Scientist: The target is 2-phospho-L-lactate guanylyltransferase, possibly just one domain of it: MQATSYTYDPETRSGQVLLDDGTPVPFDGAAFDAGGLRLLRPGQRVRIETEGEGEGRRITLITLQTF

The starting antibody Fv is: VH: QVQLVQSGAEVKKPGASVKVSCKASGYLSDLTFIHWVRQAPGQGLEWMGRIFLLKGIAKYAPRLQDRVTMTRDTSTSTVYMELSSLRSEDTAVYYCARLELILGSTDDVWGQGTTVTVSS VL: DVVMTQSPLSLPVTLGQPASISCKSSQSVEFSSYFTYLNWFQQRPGQSPRRLIYKVSKRASGVPDRFSGSGSGTDFTLKISRVEAEDVGVYYCMQDRYVPYTFGQGTRLEIK

Backbone model:
């Protein structure tokens, strides 16, 4: 699914994305590394893979949106 | 640096509504939230909600969601918080704030506060 | 709602001495070992609040290094290594993991 990068901490390689409704969803370094990115900037469109639903939703991969 | 400047003090009767403005002076990225936090006299801080500036979509504290509306006007860089059906317990100082945990924005910015007094 | 419980609620301290404030959350606010949604705010008399600490232990910009945060799970601590006169005010812990975001009751720090 698609999202927008919101926050990114390069020391931990973790941060948050915003879903299209503005809901922030966190990601950790494992999800970041799985996507093969070197950094994220606020506002970048990303593709995310998730497990679970609702507040238990976890991002398992985050990468730049490819078209 | 950005500053948040709020509208002046308000005195209201129970049952009325109040609309507090919060204007950004300086640059404020749309990829952020403005939060509203209130503080009753001698009491602690209560988070009321946030509005996502890019989309204008708000999320409210459930206890207030039936009475609070947050909006923004991008042309004037202003956010509004409207609280309806006022009660005496709504007497408080109301703050707007940018509360960020992201790279490139390591300080929060708070408005000066707006005193709203609800009395019969 | 996540309830944030601070102790003590009143904290008289002698200038130059350390101070310690406890905060307990009613449930975990941790996302990962690097990312816990626990913040500390300071409100000086007559002023708006300001953030001191985020992610448990990271100091906000311009916050003196005499302020430190620690903790894990549901138990968190703010420490001031040497209290100065300008530290007088109310200190709040706050979680921003779950809506509604919630603050502790506040700890009033005073110079005795």
């Amino acid at each position: 699914m698609q999202a927008t990068s919101y926050t990114y901490d390069p020391e931990t390689r973790s941060g948050q994305v915003l879903l299209d409704d503005g809901t922030p969803v966190p990601f950790d370094g494992a999800a970041f590394d799985a996507g093969g990115l070197r950094l994220l900037r606020p506002g970048q469109r990303v593709r995310i893979e998730t497990e679970g639903e609702g507040e238990g939703r976890r991002i398992t991969l985050i990468t730049l949106q490819t078209f | 640096q950005v500053q948040l400047v709020q509208s002046g003090a308000e005195v209201k009767k129970p049952g009325a509504s109040v609309k507090v403005s919060c204007k950004a002076s300086g640059y404020l990225s749309d990829l952020t939230f403005i939060h509203w936090v209130r503080q009753a006299p001698g009491q602690g801080l209560e988070w009321m909600g946030r509005i996502f500036l890019l989309k204008g979509i708000a999320k409210y504290a459930p206890r207030l969601q039936d009475r609070v509306t947050m909006t923004r006007d991008t042309s004037t860089s202003t956010v509004y918080m409207e609280l309806s059906s006022l009660r005496s317990e709504d007497t408080a100082v109301y703050y707007c704030a940018r509360l960020e945990l992201i790279l490139g924005s390591t300080d929060d910015v708070w408005g000066q506060g707006t005193t709203v007094t609800v009395s019969s | 709602d996540v309830v944030m419980t601070q102790s003590p609620l009143s904290l008289p301290v002698t200038l130059g001495q350390p101070a310690s404030i406890s905060c307990k959350s009613s449930q975990s606010v941790e996302f990962s070992s690097y990312f816990t949604y626990l913040n500390w705010f300071q409100q000086r008399p007559g002023q708006s609040p300001r953030r001191l600490i985020y992610k448990v232990s990271k100091r906000a910009s311009g916050v003196p290094d005499r302020f430190s945060g620690s903790g894990s799970g549901t138990d968190f601590t703010l420490k001031i290594s040497r209290v100065e006169a300008e530290d007088v005010g109310v200190y709040y812990c706050m979680q921003d993991r779950y809506v509604p975001y919630t603050f502790g009751q506040g700890t009033r720090l005073e110079i005795k």

Where do they meet?

Colleague: Mostly on the target's strands and adjoining loops. The heavy chain, HC, covers target Y6, L18, D21 and G22, while light chain, LC, aromatics lie against target T12, Q16, P26 and their neighbors. Numbering is sequential along each chain, and residues without HC or LC belong to the target. All structures and binding changes here are computed predictions, not measurements.

Scientist: What does HC F33->H do?

Colleague: Predicted affinity is higher, and this mutant becomes the current lead. In CDR-H1, phenylalanine rests against Y6 and L18. Histidine gives up Y6 but keeps L18 and hydrogen-bonds to the G22 backbone, while HC F52 gains contact with D21. A ring that also offers a polar nitrogen seems to suit this spot.

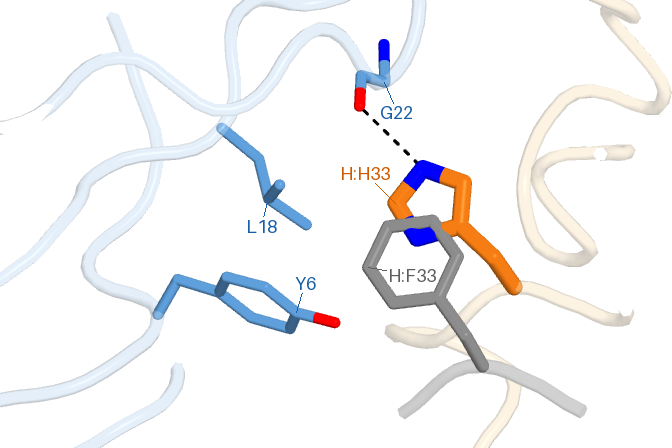
HC F33->H beside target Y6, L18 and G22, with the old side chain gray, the new one orange and target residues blue. These views use one predicted model apiece and draw its polar contacts as dashes; some don't hold up in repeat predictions, and the text doesn't count them.

Scientist: And HC F52->R?

Colleague: It is predicted to be strongly deleterious. The CDR-H2 phenylalanine covers L18, D21 and G22, whereas the mutant has no reliably modelled pose. A flexible, charged chain is probably a poor replacement for a ring against leucine.

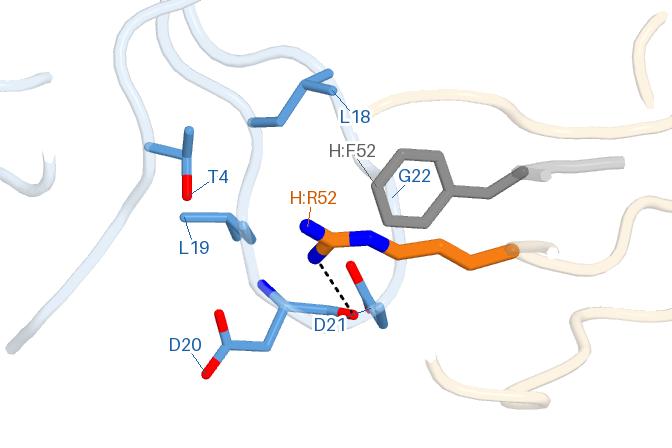
HC F52->R with target L18, D21 and G22.

Scientist: How about HC R50->I + HC F52->M?

Colleague: Predicted affinity is much lower. In the current lead, HC R50 only grazes G22, T23 and P24, beside the patch under HC F52. The mutant cannot be placed with confidence. Hydrophobicity alone may not replace the ring, but either substitution could be responsible.

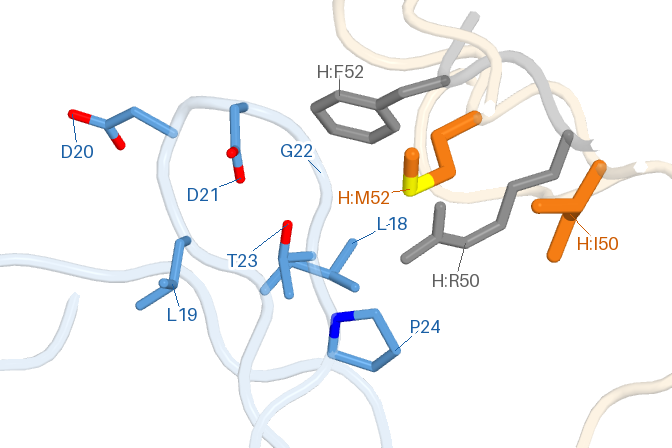
HC R50->I + HC F52->M with target L18 through P24.

Scientist: What about HC E100->R + HC L103->F, in CDR-H3?

Colleague: The pair is expected to enhance affinity and is carried forward. Arginine contacts Y6, as glutamate does, while the larger phenylalanine trades leucine's contact with P10 for Y8, R41 and P42. Broader packing or removal of the negative charge might help; their effects cannot be separated.

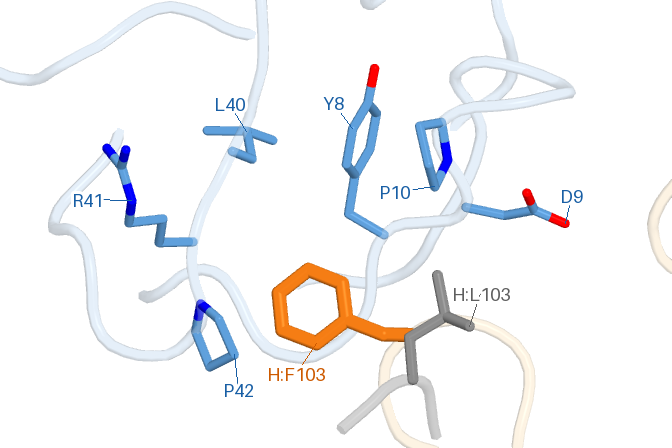
HC L103->F with target Y8, P10, R41 and P42.

Scientist: How does LC F31->Y + LC Y98->R compare?

Colleague: Its predicted affinity is lower, so the current lead stays. In CDR-L1, phenylalanine spans P26, F27 and D28; tyrosine instead lies against P26 and R58 and hydrogen-bonds to the P26 and I59 backbones. In CDR-L3, arginine keeps the E55 contact and adds a salt bridge, and LC R97 bonds to the E55 backbone. HC F103, however, exchanges Y8 and P42 for P10. The new polar bonds may not repay the lost packing and the cost of shedding water.

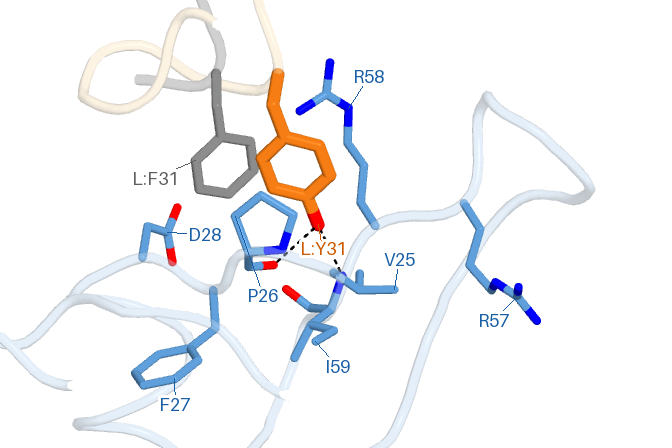
LC F31->Y with target P26, F27, D28, R58 and I59.

Scientist: What happens with HC I102->G?

Colleague: It is predicted to be beneficial and joins the current lead. Isoleucine only brushes T7, and glycine hardly reaches Q16. Next door, though, HC L101 gains backbone hydrogen bonds to Y6 and Q16 and contact with P24, although HC F103 loses P42. Glycine's small size and flexibility plausibly let the loop settle against the strands.

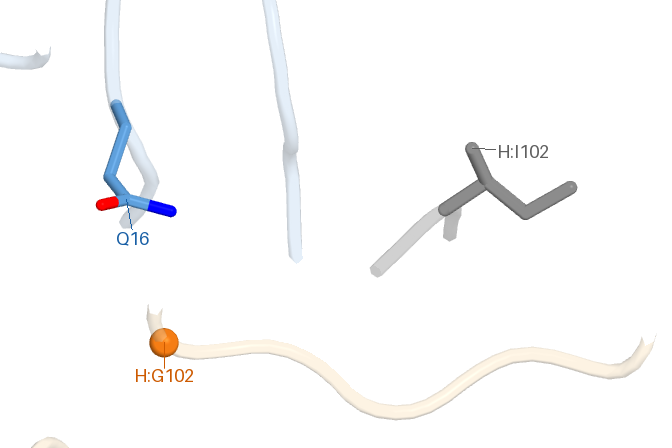
HC I102->G near target Q16, with the old binder laid onto the new pose.

Scientist: And LC Y37->G?

Colleague: That is expected to reduce affinity sharply. This CDR-L1 tyrosine both leans on Q16 and hydrogen-bonds to it, while glycine makes no lasting contact. LC F31 also loses F27 and D28. New contacts from HC L31 to Y6 and P42, and from LC Y34 to D28, apparently cannot compensate.

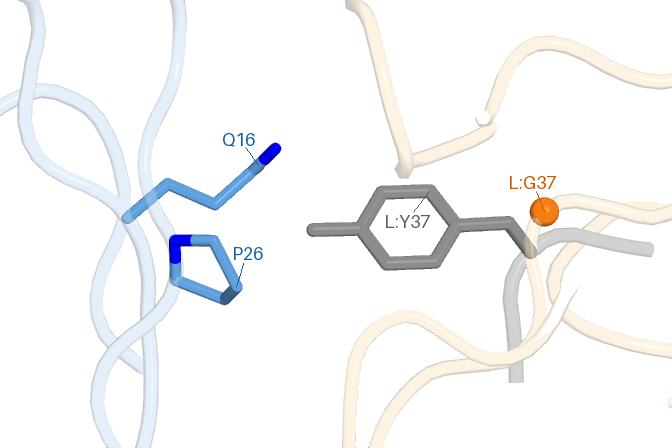
LC Y37->G with target Q16 and P26.

Scientist: What does HC I57->Y change?

Colleague: It is predicted to be neutral and is not kept. Either side chain at this CDR-H2 position sits against D21, so the larger ring finds no new partner.

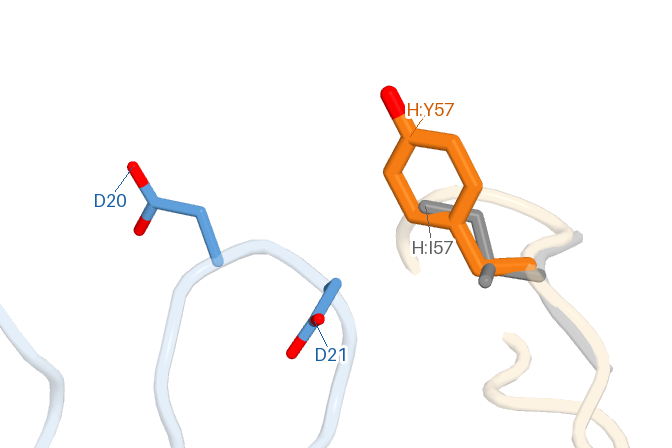
HC I57->Y with target D20 and D21.

Scientist: How about LC F31->I?

Colleague: Predicted affinity is lower. Isoleucine retains P26 but lets go of F27 and D28, and LC Y34 loses T12. The branched chain is hydrophobic too, but seems to lack the flat ring's reach.

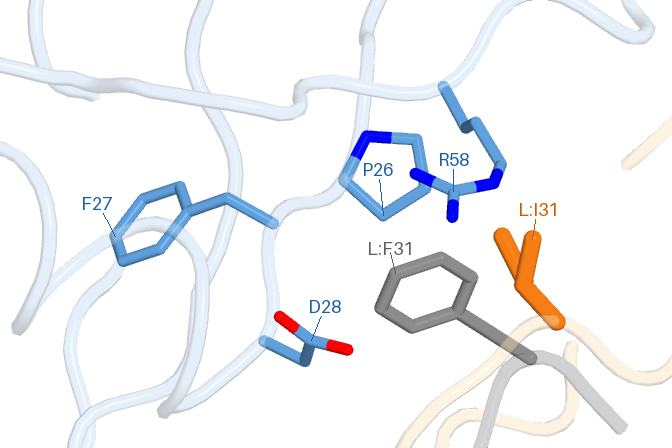
LC F31->I with target P26, F27 and D28.

Scientist: And HC H33->N?

Colleague: A large drop in affinity is predicted. Asparagine preserves the G22 backbone bond but loses L18. Although HC R50 gains contacts along D21 to T23, HC L101 loses its bond to Y6 and LC Y37 leaves Q16. Phenylalanine offers only the packing and asparagine only the bond, suggesting that histidine is favored for supplying both.

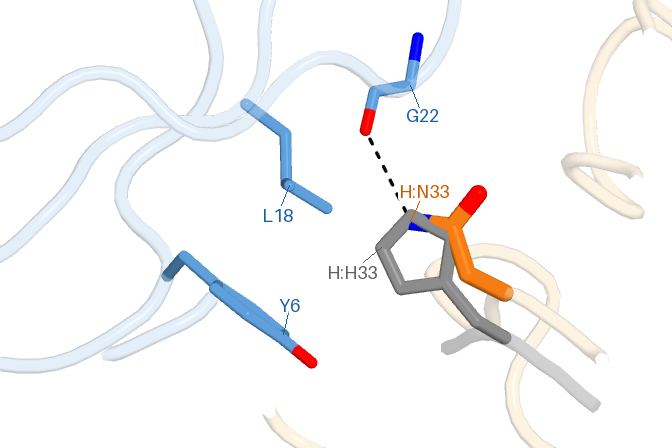
HC H33->N with target Y6, L18 and G22.

Scientist: What about HC F52->K?

Colleague: It is predicted to be severely deleterious. The ring lies across L18 and D20 to G22, and lysine yields no trustworthy pose to compare. As with arginine, nearby aspartates do not appear to make a positive charge worth the loss of the ring.

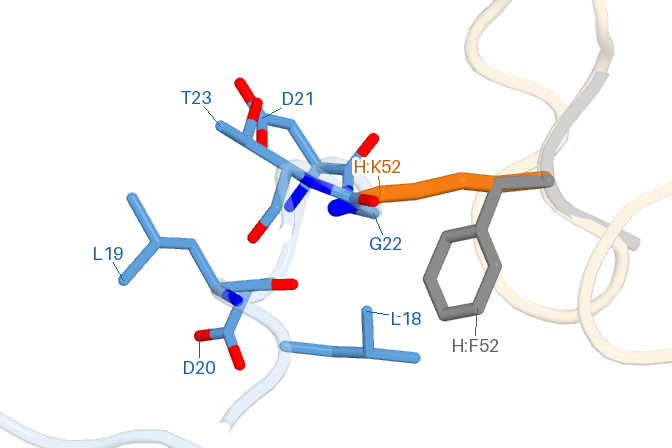
HC F52->K laid onto the earlier design's pose, with target L18 through T23.

Scientist: How does HC L101->T fare?

Colleague: Predicted affinity is about the same, so leucine stays. Threonine keeps the backbone bond to Q16 but loses the one to Y6 and the contact with P24. The contacts do not explain why this costs so little.

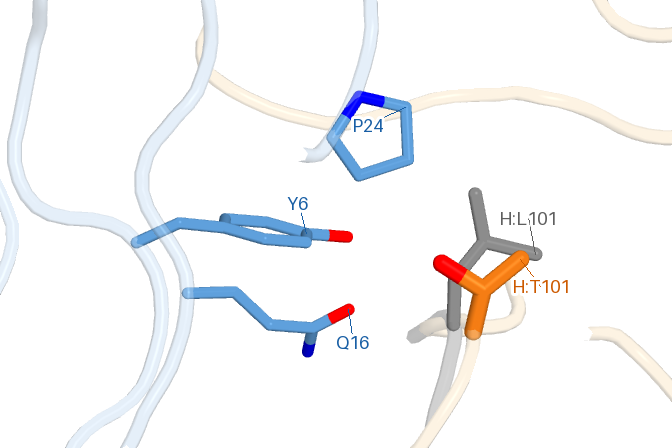
HC L101->T with target Y6, Q16 and P24.

Scientist: And HC R100->V + HC F103->H?

Colleague: Predicted affinity is higher, making this the current lead. Valine meets Y6 and histidine meets T7, just like the residues they replace, so the contacts offer no explanation. A compact valine might be easier to hold in place than arginine, but neither substitution can be credited alone.

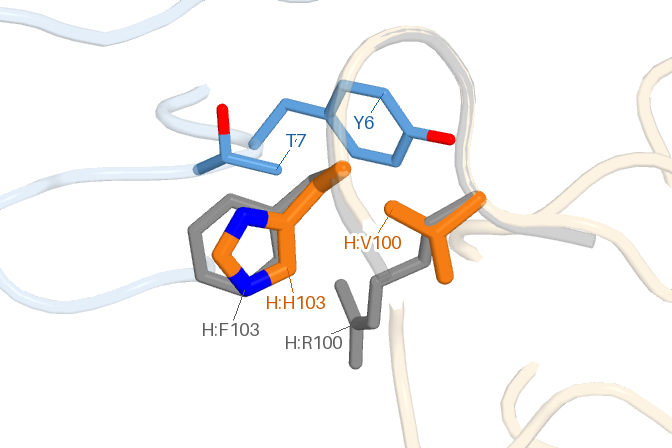
HC R100->V + HC F103->H with target Y6 and T7.

Scientist: What does HC K55->H + LC Y34->H do?

Colleague: It is expected to leave affinity essentially unchanged and is set aside. In CDR-H2, histidine rests on D20, which lysine only skims, and HC F52 also reaches D20. In CDR-L1, either ring contacts T12. The added packing brings no evident net benefit.

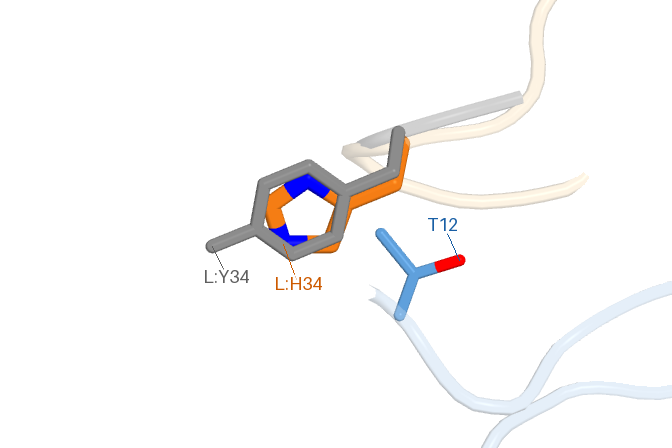
LC Y34->H with target T12.

Scientist: How about LC Y34->D + LC Y101->L?

Colleague: This pair is predicted to be neutral, and the current lead stands. Aspartate still meets T12, suggesting that no ring is needed there. In CDR-L3, leucine loses tyrosine's faint contact with P24, and HC R50 loses a hydrogen bond to the G22 backbone.

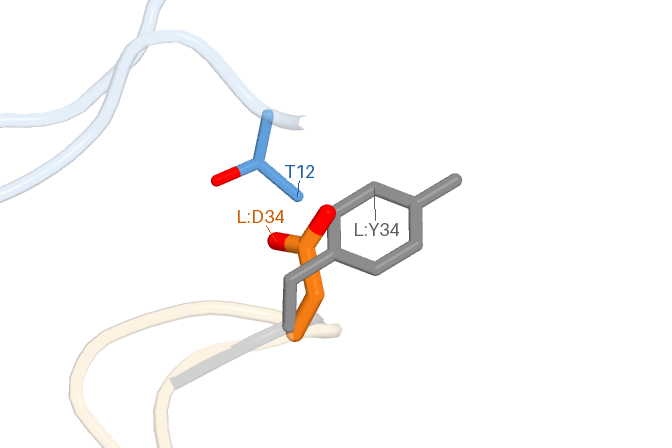
LC Y34->D with target T12.

Scientist: And HC R50->E + LC F31->L?

Colleague: Together they are expected to reduce affinity greatly. Glutamate loses arginine's bond to G22, and leucine holds P26 without F27 or D28. LC F35 gains P26, but HC L101 loses Y6 and P24, and LC Y37 loses its Q16 bond. An acid near D20 and D21 may compound the loss of the ring, though the pair leaves that uncertain.

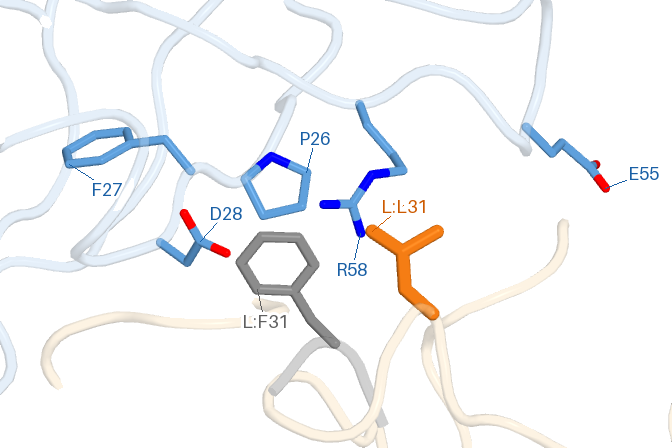
LC F31->L with target P26, F27 and D28.

Scientist: What about HC L101->M + LC V99->H?

Colleague: Predicted affinity hardly moves, so neither is kept. Methionine preserves the backbone bonds and P24 contact and adds packing against Y6. In CDR-L3, histidine, like valine, scarcely reaches E55. The bond from HC R50 to G22 again disappears without an apparent net cost.

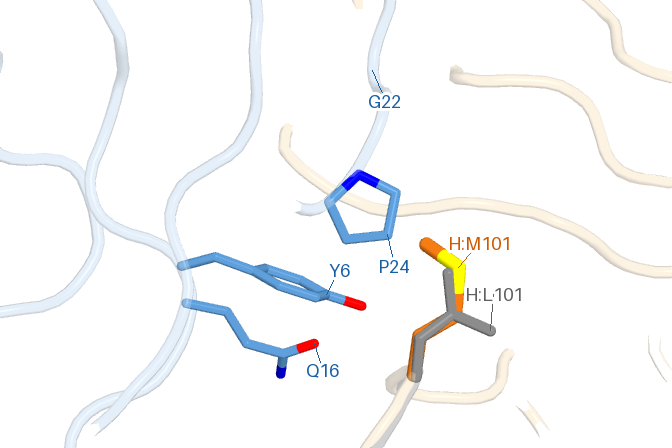
HC L101->M with target Y6, Q16 and P24.

Scientist: Which variant ranks highest overall?

Colleague: The one carrying HC F33->H + HC E100->V + HC I102->G + HC L103->H, with predicted affinity much higher than the starting Fv's and a confidently modelled interface. Its sequence is: VH: QVQLVQSGAEVKKPGASVKVSCKASGYLSDLTHIHWVRQAPGQGLEWMGRIFLLKGIAKYAPRLQDRVTMTRDTSTSTVYMELSSLRSEDTAVYYCARLVLGHGSTDDVWGQGTTVTVSS VL: DVVMTQSPLSLPVTLGQPASISCKSSQSVEFSSYFTYLNWFQQRPGQSPRRLIYKVSKRASGVPDRFSGSGSGTDFTLKISRVEAEDVGVYYCMQDRYVPYTFGQGTRLEIK

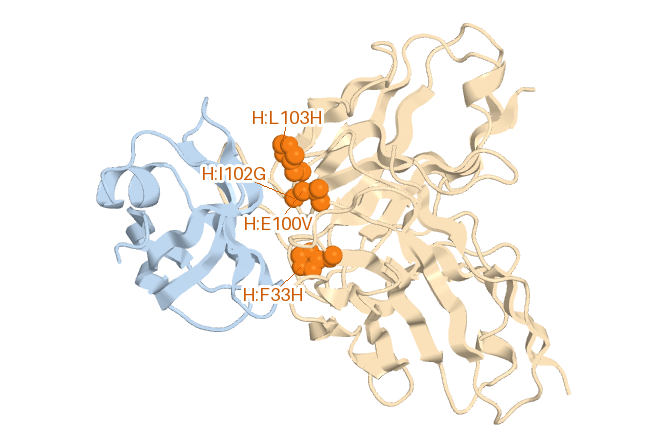
The final complex, with the target pale blue, the binder pale orange and side chains that differ from the start as orange spheres.

Scientist: So what does this target want from a binder?

Colleague: The predictions favor rings at the main contact points: HC H33 against L18 with a bond to G22, HC F52 over L18, D21 and G22, LC F31 across P26 to D28, and LC Y37 on Q16. In CDR-H3 they favor HC G102, which seems to let the neighboring backbone reach Y6 and Q16, along with the pair HC V100 and HC H103. HC positions 57 and 101 and LC position 34 appear tolerant. The predictions argue against a positive charge at HC 52, an aliphatic chain at LC 31, or removing the ring at HC 33 or LC 37. They also suggest keeping HC R50, although that rests only on paired substitutions, and they do not reward extra polar bonds that come at the expense of the LC F31 packing.